A tyrosine on a loop, flanked by a glutamate and a glycine, is the landmark of this site. It belongs to a PemK-like, MazF-like toxin of a type II toxin-antitoxin system from Halobacteria, possibly shown here as a single domain. The binder is a helical minibinder of 91 residues. None of these binders has been made or tested, and all structures and binding effects are computed predictions.

Target sequence: MTRGQLPNRIRRGDVVWVEDPFGFDASDGTDDPDDHPYVIISTDAHPFHGTEYLAMLITTTERDEAIGVQDTDWEYGSLSKPSYISPWTVVTVKDSALFGYQGQLEPIVVDTAVEQLPPYVGL

Starting binder: MEELIREIKEKLEKMDPAERRRFLKQVRREIAALVSDGEMTIEEAVRVDAEMLVRFARENEEDVRRMIMDTEIKLGPEAAEELRRTAERLQ

The predicted pose of the binder on its target:
């Protein structure tokens, strides 16, 4: 799988690869944890946009609650395996932890994923 | 090839930004299919992409970089580098 260079400015819909977003050390001596791409869901309205972003996990695990990513959902780029956005896995990612670029999803797909989030947090 | 590029440029000039994005997305898909079928060379595909990229550079530098990355993913890093160099020559 080929990963591109990061754009100069990250924006909503970008799909990026993130170095250990949970901050775990390799305490048992294993080398690399599984990498997963993340879709950026925040905009420049985020108070720390440019330094931090909100993102949702993308996996290859199909679940009823996940948003399937179709080939036609990409403005730029693609993923080689069937991919699913996990709207319940929302993280803050630091700009400094981004190391790879996969493309950008169309706004409607990102909107669909983000619309699942309010019920998860009691709205 | 020059006729195709001229037609693309003429159509792009008549479009608003949203129309241009959809049109360019479609053109890029058709080019990728032609390359896959052996009906267009990577060099020819890069030339068409470079002409569109020069247009994009006027409007949004961030989209230009994303276009180059898309080319890297779909056609490989050598094609993306050639695209970047070709676009620089056309400006």
């Amino acid at each position: 799988m080929t990963r591109g260079q990061l754009p100069n400015r990250i924006r909503r819909g970008d799909v990026v690869w993130v170095e250990d977003p949970f901050g775990f050390d390799a305490s048992d001596g294993t080398d690399d944890p599984d990498d997963h791409p993340y879709v950026i869901i925040s905009t420049d309205a985020h108070p720390f946009h440019g330094t931090e972003y909100l993102a949702m996990l993308i996996t290859t695990t199909e679940r009823d609650e996940a948003i399937g990513v179709q080939d036609t959902d990409w403005e730029y780029g693609s993923l080689s395996k069937p991919s699913y956005i996990s709207p319940w896995t929302v993280v803050t990612v630091k700009d400094s932890a981004l190391f790879g670029y996969q493309g950008q999803l169309e706004p409607i797909v990102v909107d669909t994923a983000v619309e699942q989030l309010p019920p998860y947090v009691g709205l | 090839m020059e006729e195709l590029i001229r037609e693309i440029k003429e159509k792009l000039e008549k479009m608003d930004p949203a129309e241009r994005r959809r049109f360019l997305k479609q053109v890029r898909r058709e080019i990728a299919a032609l390359v896959s079928d052996g009906e267009m060379t990577i060099e020819e595909a890069v030339r068409v992409d470079a002409e569109m990229l020069v247009r994009f550079a006027r409007e949004n530098e961030e989209d230009v970089r994303r276009m180059i990355m898309d080319t890297e993913i779909k056609l490989g890093p050598e094609a993306a580098e050639e695209l970047r160099r070709t676009a620089e020559r056309l400006q």

The landmark is target Tyr76. Nearby lie the target's N-terminal loop, including Pro7, Arg9 and Arg11, and strands carrying Asp14 and Tyr101. The starting binder meets this surface mainly with helix 4 and the loop before it, while helix 2 approaches target Arg11 and Glu106. Each design edits the running best and is compared with it.

## Design 1: position 74

Does binding to the target get worse or better with K74Y?

Prediction: Worse, most likely.

Binder Lys74, on helix 4, only grazes target Gly77. With tyrosine there, the complex cannot be modelled reliably. A rigid ring may fit less easily than a flexible lysine, but so light a contact explains little. Lysine stays.

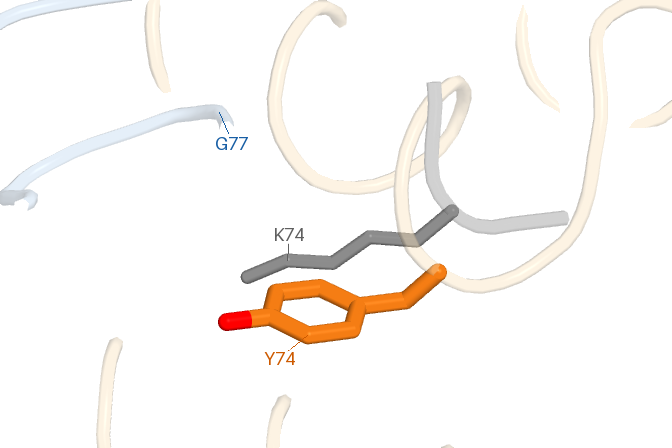
K74Y near target Gly77, laid onto the earlier design's pose, with the old side chain gray, the new one orange and target residues blue. These views use one predicted model apiece and draw its polar contacts as dashes; the discussion ignores those that don't recur across predictions.

## Design 2: positions 62, 65, 66 and 73

Does E62P/R65Q/R66Q/I73R raise predicted binding?

Prediction: It doesn't; it lowers it.

Binder Glu62, in the loop, rests against target Arg9. On helix 4, Arg65 hydrogen-bonds to the backbone of target Leu6, Arg66 forms a salt bridge with target Asp14, and Ile73 lies against target Gln102. The variant has no dependable placement, and no single edit can be blamed. All are dropped.

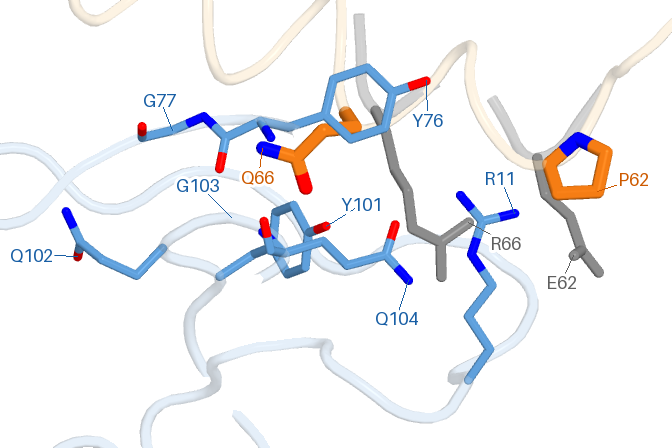
R66Q and E62P laid onto the earlier pose, with target Arg11, Tyr76 and Tyr101.

## Design 3: position 66

Does R66K hurt the binder's binding?

Prediction: No, modelled binding is essentially unchanged.

Binder Arg66 nestles among target Pro7, Arg11, Tyr76 and Tyr101. Despite the like charge of Arg11, it pairs with Asp14 and hydrogen-bonds to Tyr101 and the Arg9 backbone. Lysine keeps Tyr76 but pairs with target Glu75 as the whole binder shifts. Binder Asp63 loses its partners, while binder Glu72 and Ile73 reach target Thr2. The tie seems to reflect a different arrangement, and arginine stays.

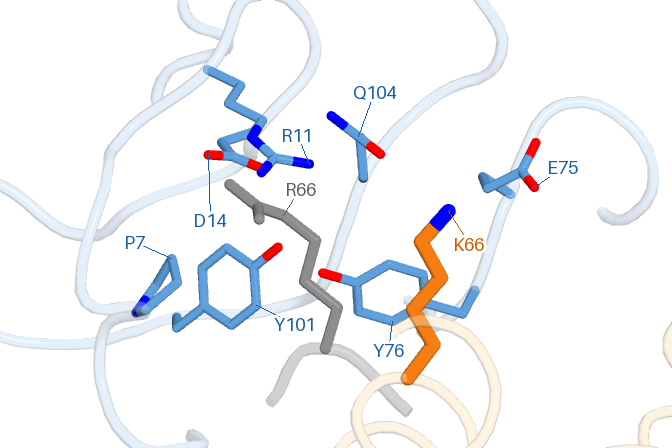
R66K with target Asp14, Glu75, Tyr76 and Tyr101.

## Design 4: position 62

Does E62D raise, lower or preserve binding to the target?

Prediction: It is expected to preserve it.

Like glutamate, aspartate in this binder loop lies against target Arg9, and it adds a salt bridge there. The shorter acid brings no clear gain, perhaps because water competes for such charge pairs. Glu62 stays.

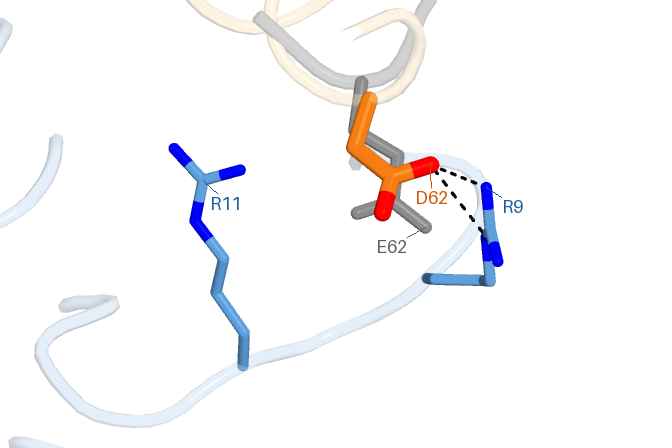
E62D beside target Arg9 and Arg11.

## Design 5: position 66

What impact does R66Y have on binding strength?

Prediction: Computed binding strength decreases.

Tyrosine offers a flat face for the target's rings, but it cannot reproduce binder Arg66's salt bridge with target Asp14. That is a plausible cause, though the variant's placement is too uncertain to show its contacts. Arginine is retained.

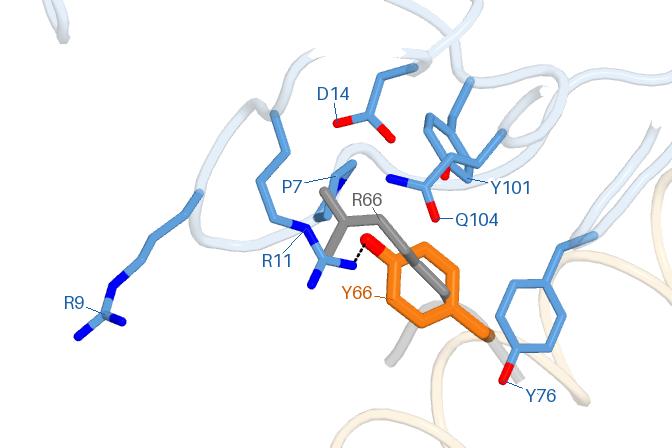
R66Y among target Pro7, Asp14, Tyr76 and Tyr101.

## Design 6: position 65

What does R65F do to the interaction with the target?

Prediction: It tightens the modelled interaction.

Binder Arg65, on helix 4, touches target Asn8 and hydrogen-bonds to the Leu6 backbone. Phenylalanine instead spreads across target Gln5, Leu6, Pro7 and Tyr101. Covering this largely nonpolar patch with a ring appears to be worth more than the hydrogen bond. R65F joins the running best.

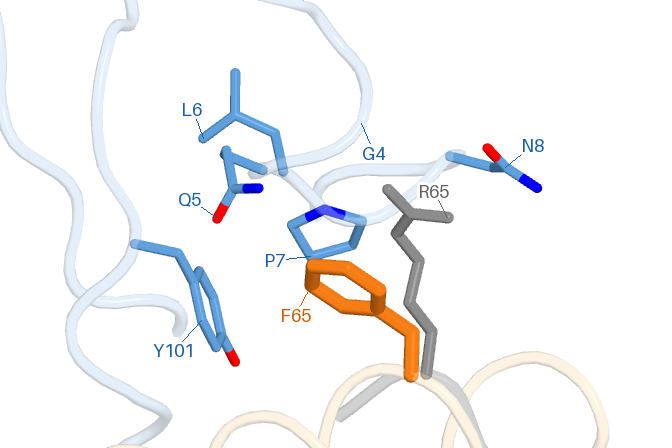
R65F with target Gln5, Leu6, Pro7, Asn8 and Tyr101.

## Design 7: position 67

Is binding worse or better with the M67F variant?

Prediction: Better, most likely.

Methionine and phenylalanine at this helix 4 position both only brush target Tyr76. The new contact comes from binder Phe56, on helix 3, which now settles against that tyrosine. The larger residue may work indirectly, by adjusting how the binder's helices fit together. M67F is carried forward.

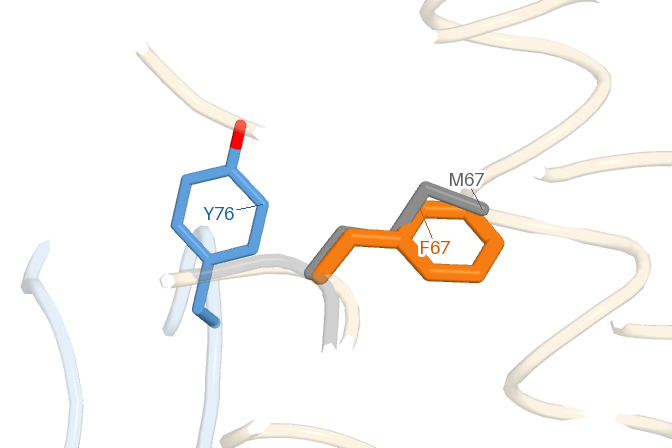
M67F near target Tyr76.

## Design 8: position 62

Does E62W raise predicted binding?

Prediction: It doesn't; it lowers it sharply.

In the running best, binder Glu62 now forms a salt bridge with target Arg9. Tryptophan removes the charge and adds bulk to the loop, and no trustworthy complex emerges. Either change could be responsible. Glutamate remains.

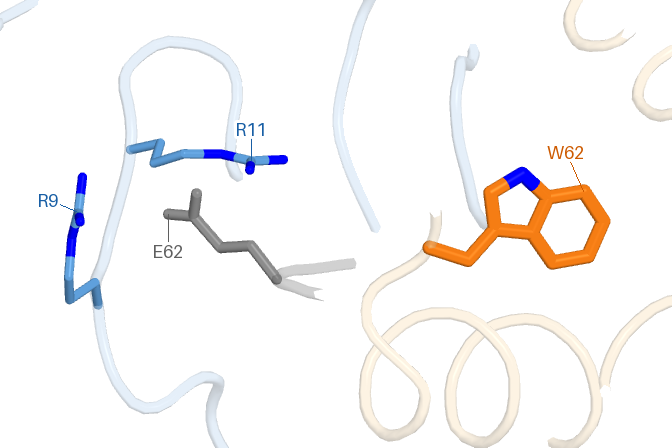
E62W laid onto the earlier pose, beside target Arg9 and Arg11.

## Design 9: position 65

Does F65L hurt binding?

Prediction: Yes, it hurts computed binding badly.

Of the target patch under binder Phe65, leucine reaches only Pro7, giving up Gln5, Leu6 and Tyr101. Binder Met69 picks up Gln5 without making good the loss. Being hydrophobic is apparently not enough here, and the breadth of the ring seems to matter. Phe65 stays.

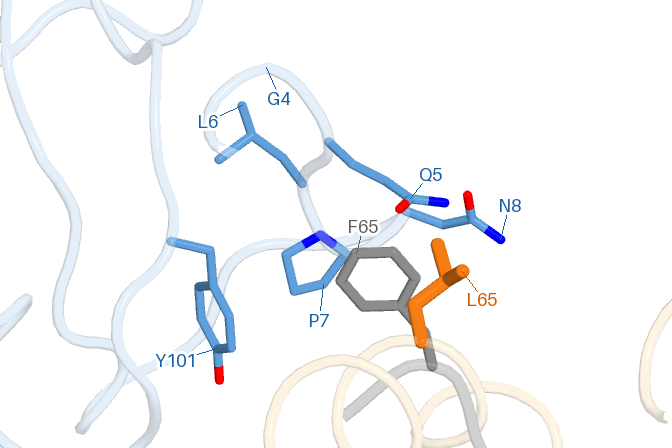
F65L with target Gln5, Leu6, Pro7 and Tyr101.

## Design 10: positions 56, 62, 65 and 70

Does F56L/E62D/F65R/D70E raise, lower or preserve binding?

Prediction: It is expected to lower it greatly.

Binder Leu56 largely withdraws from target Tyr76, and binder Arg65 trades the ring's packing for hydrogen bonds to target Gly4, Leu6 and Asn8. Binder Asp62 still pairs with target Arg9, and binder Glu70 keeps the hold on target Tyr76 and Gly77. Lost aromatic packing is a reasonable suspect, but this design cannot separate the edits. None is kept.

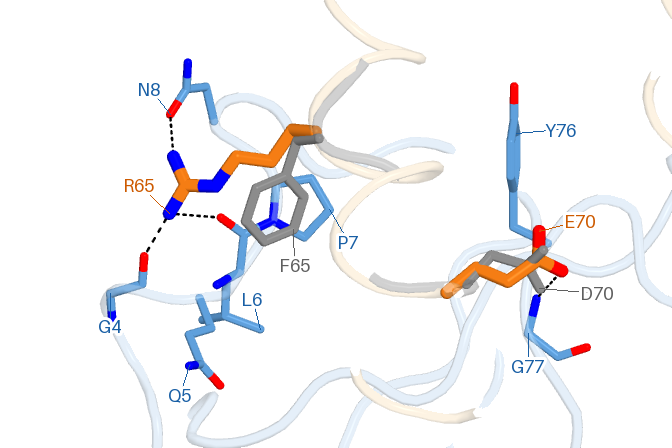
F65R and D70E with target Gly4, Leu6, Asn8, Tyr76 and Gly77.

## Design 11: position 66

What is the impact of R66K on binding strength, now that the binder carries Phe65 and Phe67?

Prediction: Modelled binding strength decreases steeply.

Lysine keeps the charge but lacks arginine's flat, branched tip, which can engage target Asp14, Tyr101 and the Arg9 backbone together. This time no convincing placement is found. The shifted arrangement of design 3 may no longer be available, so an edit tolerated in one binder need not be tolerated in its successor. Arg66 stays.

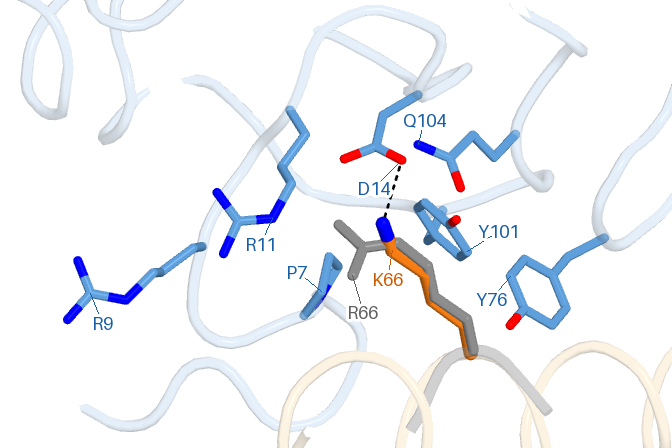
R66K with target Arg9, Asp14, Tyr76 and Tyr101.

## Design 12: position 65

What does F65R alone do to the interaction?

Prediction: It loosens the computed interaction considerably.

The restored arginine leans only on target Asn8. Binder Met69 moves onto target Leu6 and Pro7, and binder Phe56 leaves target Tyr76. This edit is enough by itself to cause a drop of the kind seen in design 10, supporting the value of the ring. Phenylalanine is retained.

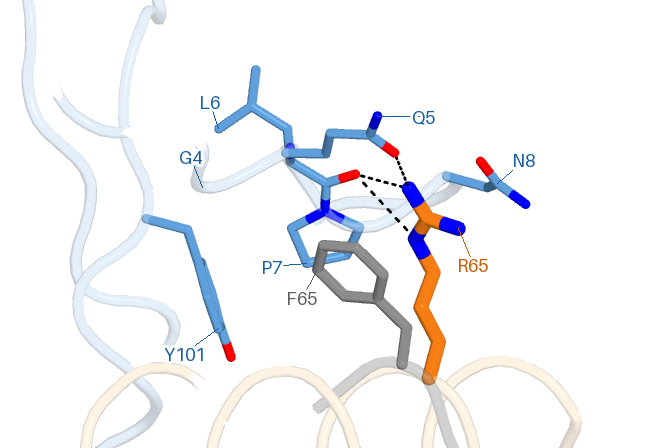
F65R with target Leu6, Pro7, Asn8 and Tyr101.

## Design 13: positions 13, 19, 22 and 82

Does binding get worse or better with E13D/E19Q/R22E/E82S?

Prediction: Better, most likely.

None of the original residues, on binder helices 1, 2 and 5, touches the target consistently. Afterward only Glu22 comes close, and it faces the like charge of target Glu75. Meanwhile binder Arg29 gains packing against target Thr72 and a salt bridge with Glu106. The benefit may be indirect and cannot be assigned to one edit. All are carried forward.

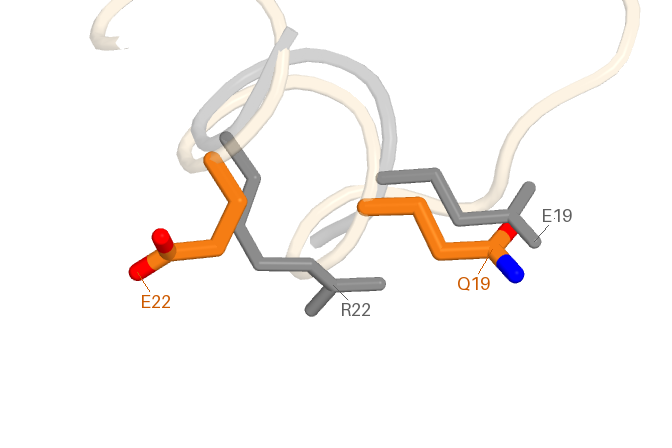
R22E and E19Q, with no target residue close enough to draw.

## Design 14: position 66

Does R66W raise predicted binding?

Prediction: It doesn't; it lowers it substantially.

Tryptophan still fits against target Pro7, Tyr76 and Tyr101, but the salt bridge with Asp14 and the hydrogen bonds to Arg9 and Tyr101 disappear. Binder Arg29 also loses its hydrogen bonds to the target backbone. Filling the pocket seems insufficient without arginine's polar links. Arg66 remains.

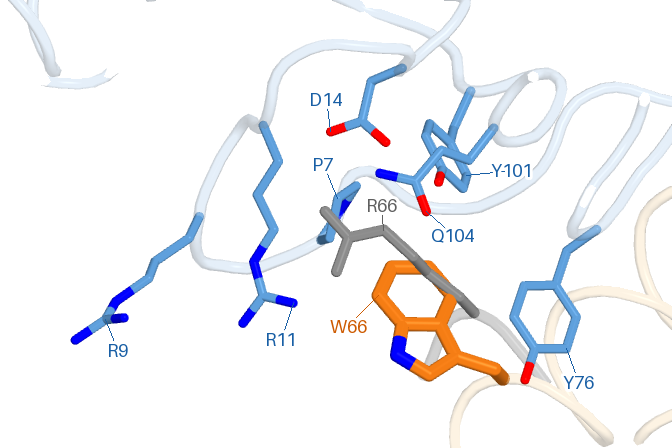
R66W among target Pro7, Asp14, Tyr76 and Tyr101.

## Design 15: position 21

Does R21V hurt the binder's binding?

Prediction: Yes, it hurts modelled binding severely.

Binder Arg21, on helix 2, now pairs with target Glu75 and hydrogen-bonds to Tyr76. Short, nonpolar valine reaches neither, and binder Lys25 and Arg29 also let go of target Glu106 and Thr72, respectively. Escaping the like charge of target Arg11 does not compensate, which suggests that Arg21 helps anchor this helix. It stays.

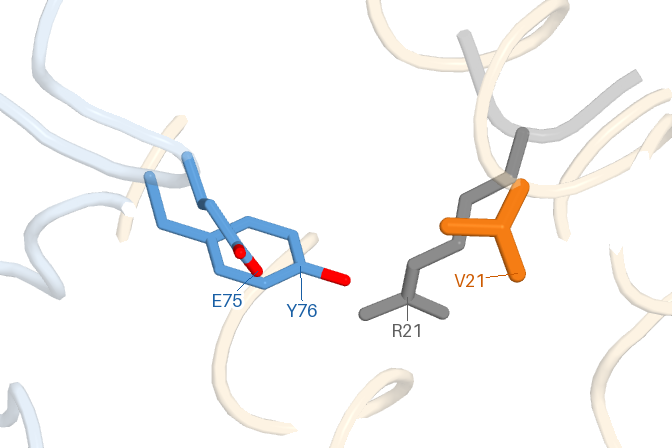
R21V near target Glu75 and Tyr76.

## Design 16: position 29

Does R29A raise, lower or preserve binding to the target?

Prediction: It is expected to lower it.

Farther along helix 2, binder Arg29 rests on target Thr72, hydrogen-bonds to the backbones of Thr72 and Trp74, and pairs with Glu106. Alanine makes no lasting contact. A long, basic side chain seems useful for reaching this acidic edge, and arginine is kept.

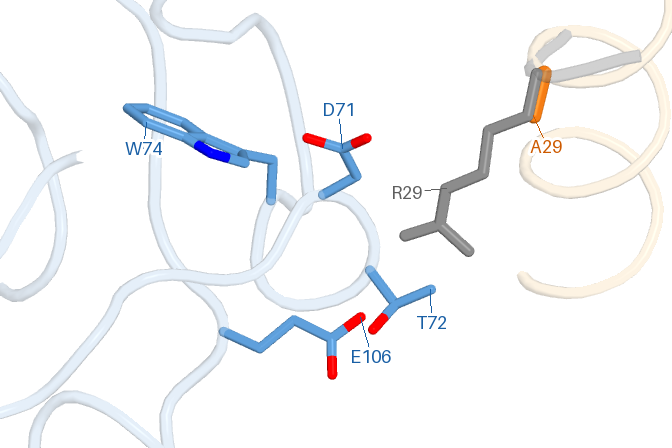
R29A with target Thr72, Trp74 and Glu106.

## Design 17: position 62

What impact does E62Y have on binding strength?

Prediction: Computed binding strength decreases by a wide margin.

Tyrosine gives up the binder loop's salt bridge with target Arg9 and only skims target Tyr76. Binder Arg21 loses its hydrogen bond to Tyr76 too. With aspartate tolerated and both large aromatics costly, this position appears to suit a modestly sized acid. Glu62 stays.

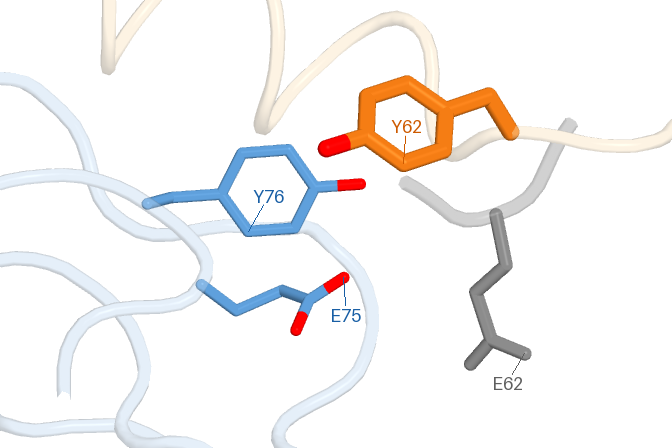
E62Y near target Glu75 and Tyr76, with the old binder laid onto the new pose.

## Design 18: position 36

What does S36D do to the interaction with the target?

Prediction: It tightens the modelled interaction.

Neither serine nor aspartate at this helix 2 position holds a target contact. Elsewhere, binder Met69 gains target Gly4 and Gln5, and binder Glu72 gains Gly4, while binder Arg29 loses its backbone hydrogen bonds and salt bridge. These mixed changes do not clearly explain the gain. S36D is kept.

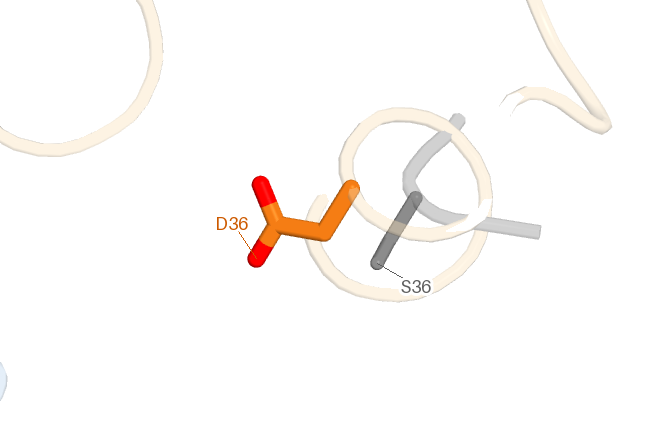
S36D, with no target residue close enough to draw.

## What this target wants

Design 18 is the overall best, carrying E13D/E19Q/R22E/S36D/R65F/M67F/E82S. It is predicted to bind far better than the start, with a confidently modelled interface.

Final binder: MEELIREIKEKLDKMDPAQRREFLKQVRREIAALVDDGEMTIEEAVRVDAEMLVRFARENEEDVFRFIMDTEIKLGPEAAESLRRTAERLQ

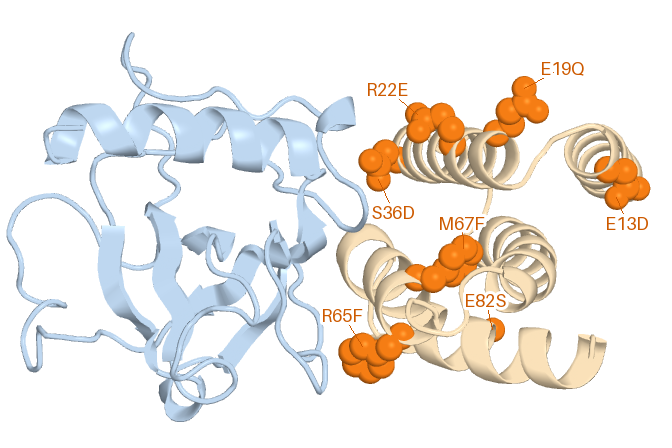
The final complex, with the target pale blue, the binder pale orange and side chains that differ from the start as orange spheres.

The predictions favor an interface built around binder helix 4. Position 66 wants arginine, which combines packing between target Tyr76 and Tyr101 with polar links to Asp14, Tyr101 and the Arg9 backbone. Position 65 wants a broad ring, such as phenylalanine, over target Gln5, Leu6 and Pro7. Phenylalanine is also preferred at 67, possibly because it helps binder Phe56 meet target Tyr76.

Around this center, the predictions favor long, basic side chains on binder helix 2: Arg21 for target Glu75 and Tyr76, and Arg29 near target Thr72. They also favor an acid at binder position 62, although the final model shows no steady contact for it. Binder Lys25, Asp63, Met69, Asp70, Glu72 and Ile73 contribute contacts, but none is tested alone. Edits away from the interface can help, for reasons that remain unclear.

In the binder, the predictions argue against aromatics at 62 and 66, tyrosine at 74, leucine or arginine at 65, and short nonpolar residues at 21 and 29. Even lysine, with the same charge, is an unreliable substitute for Arg66.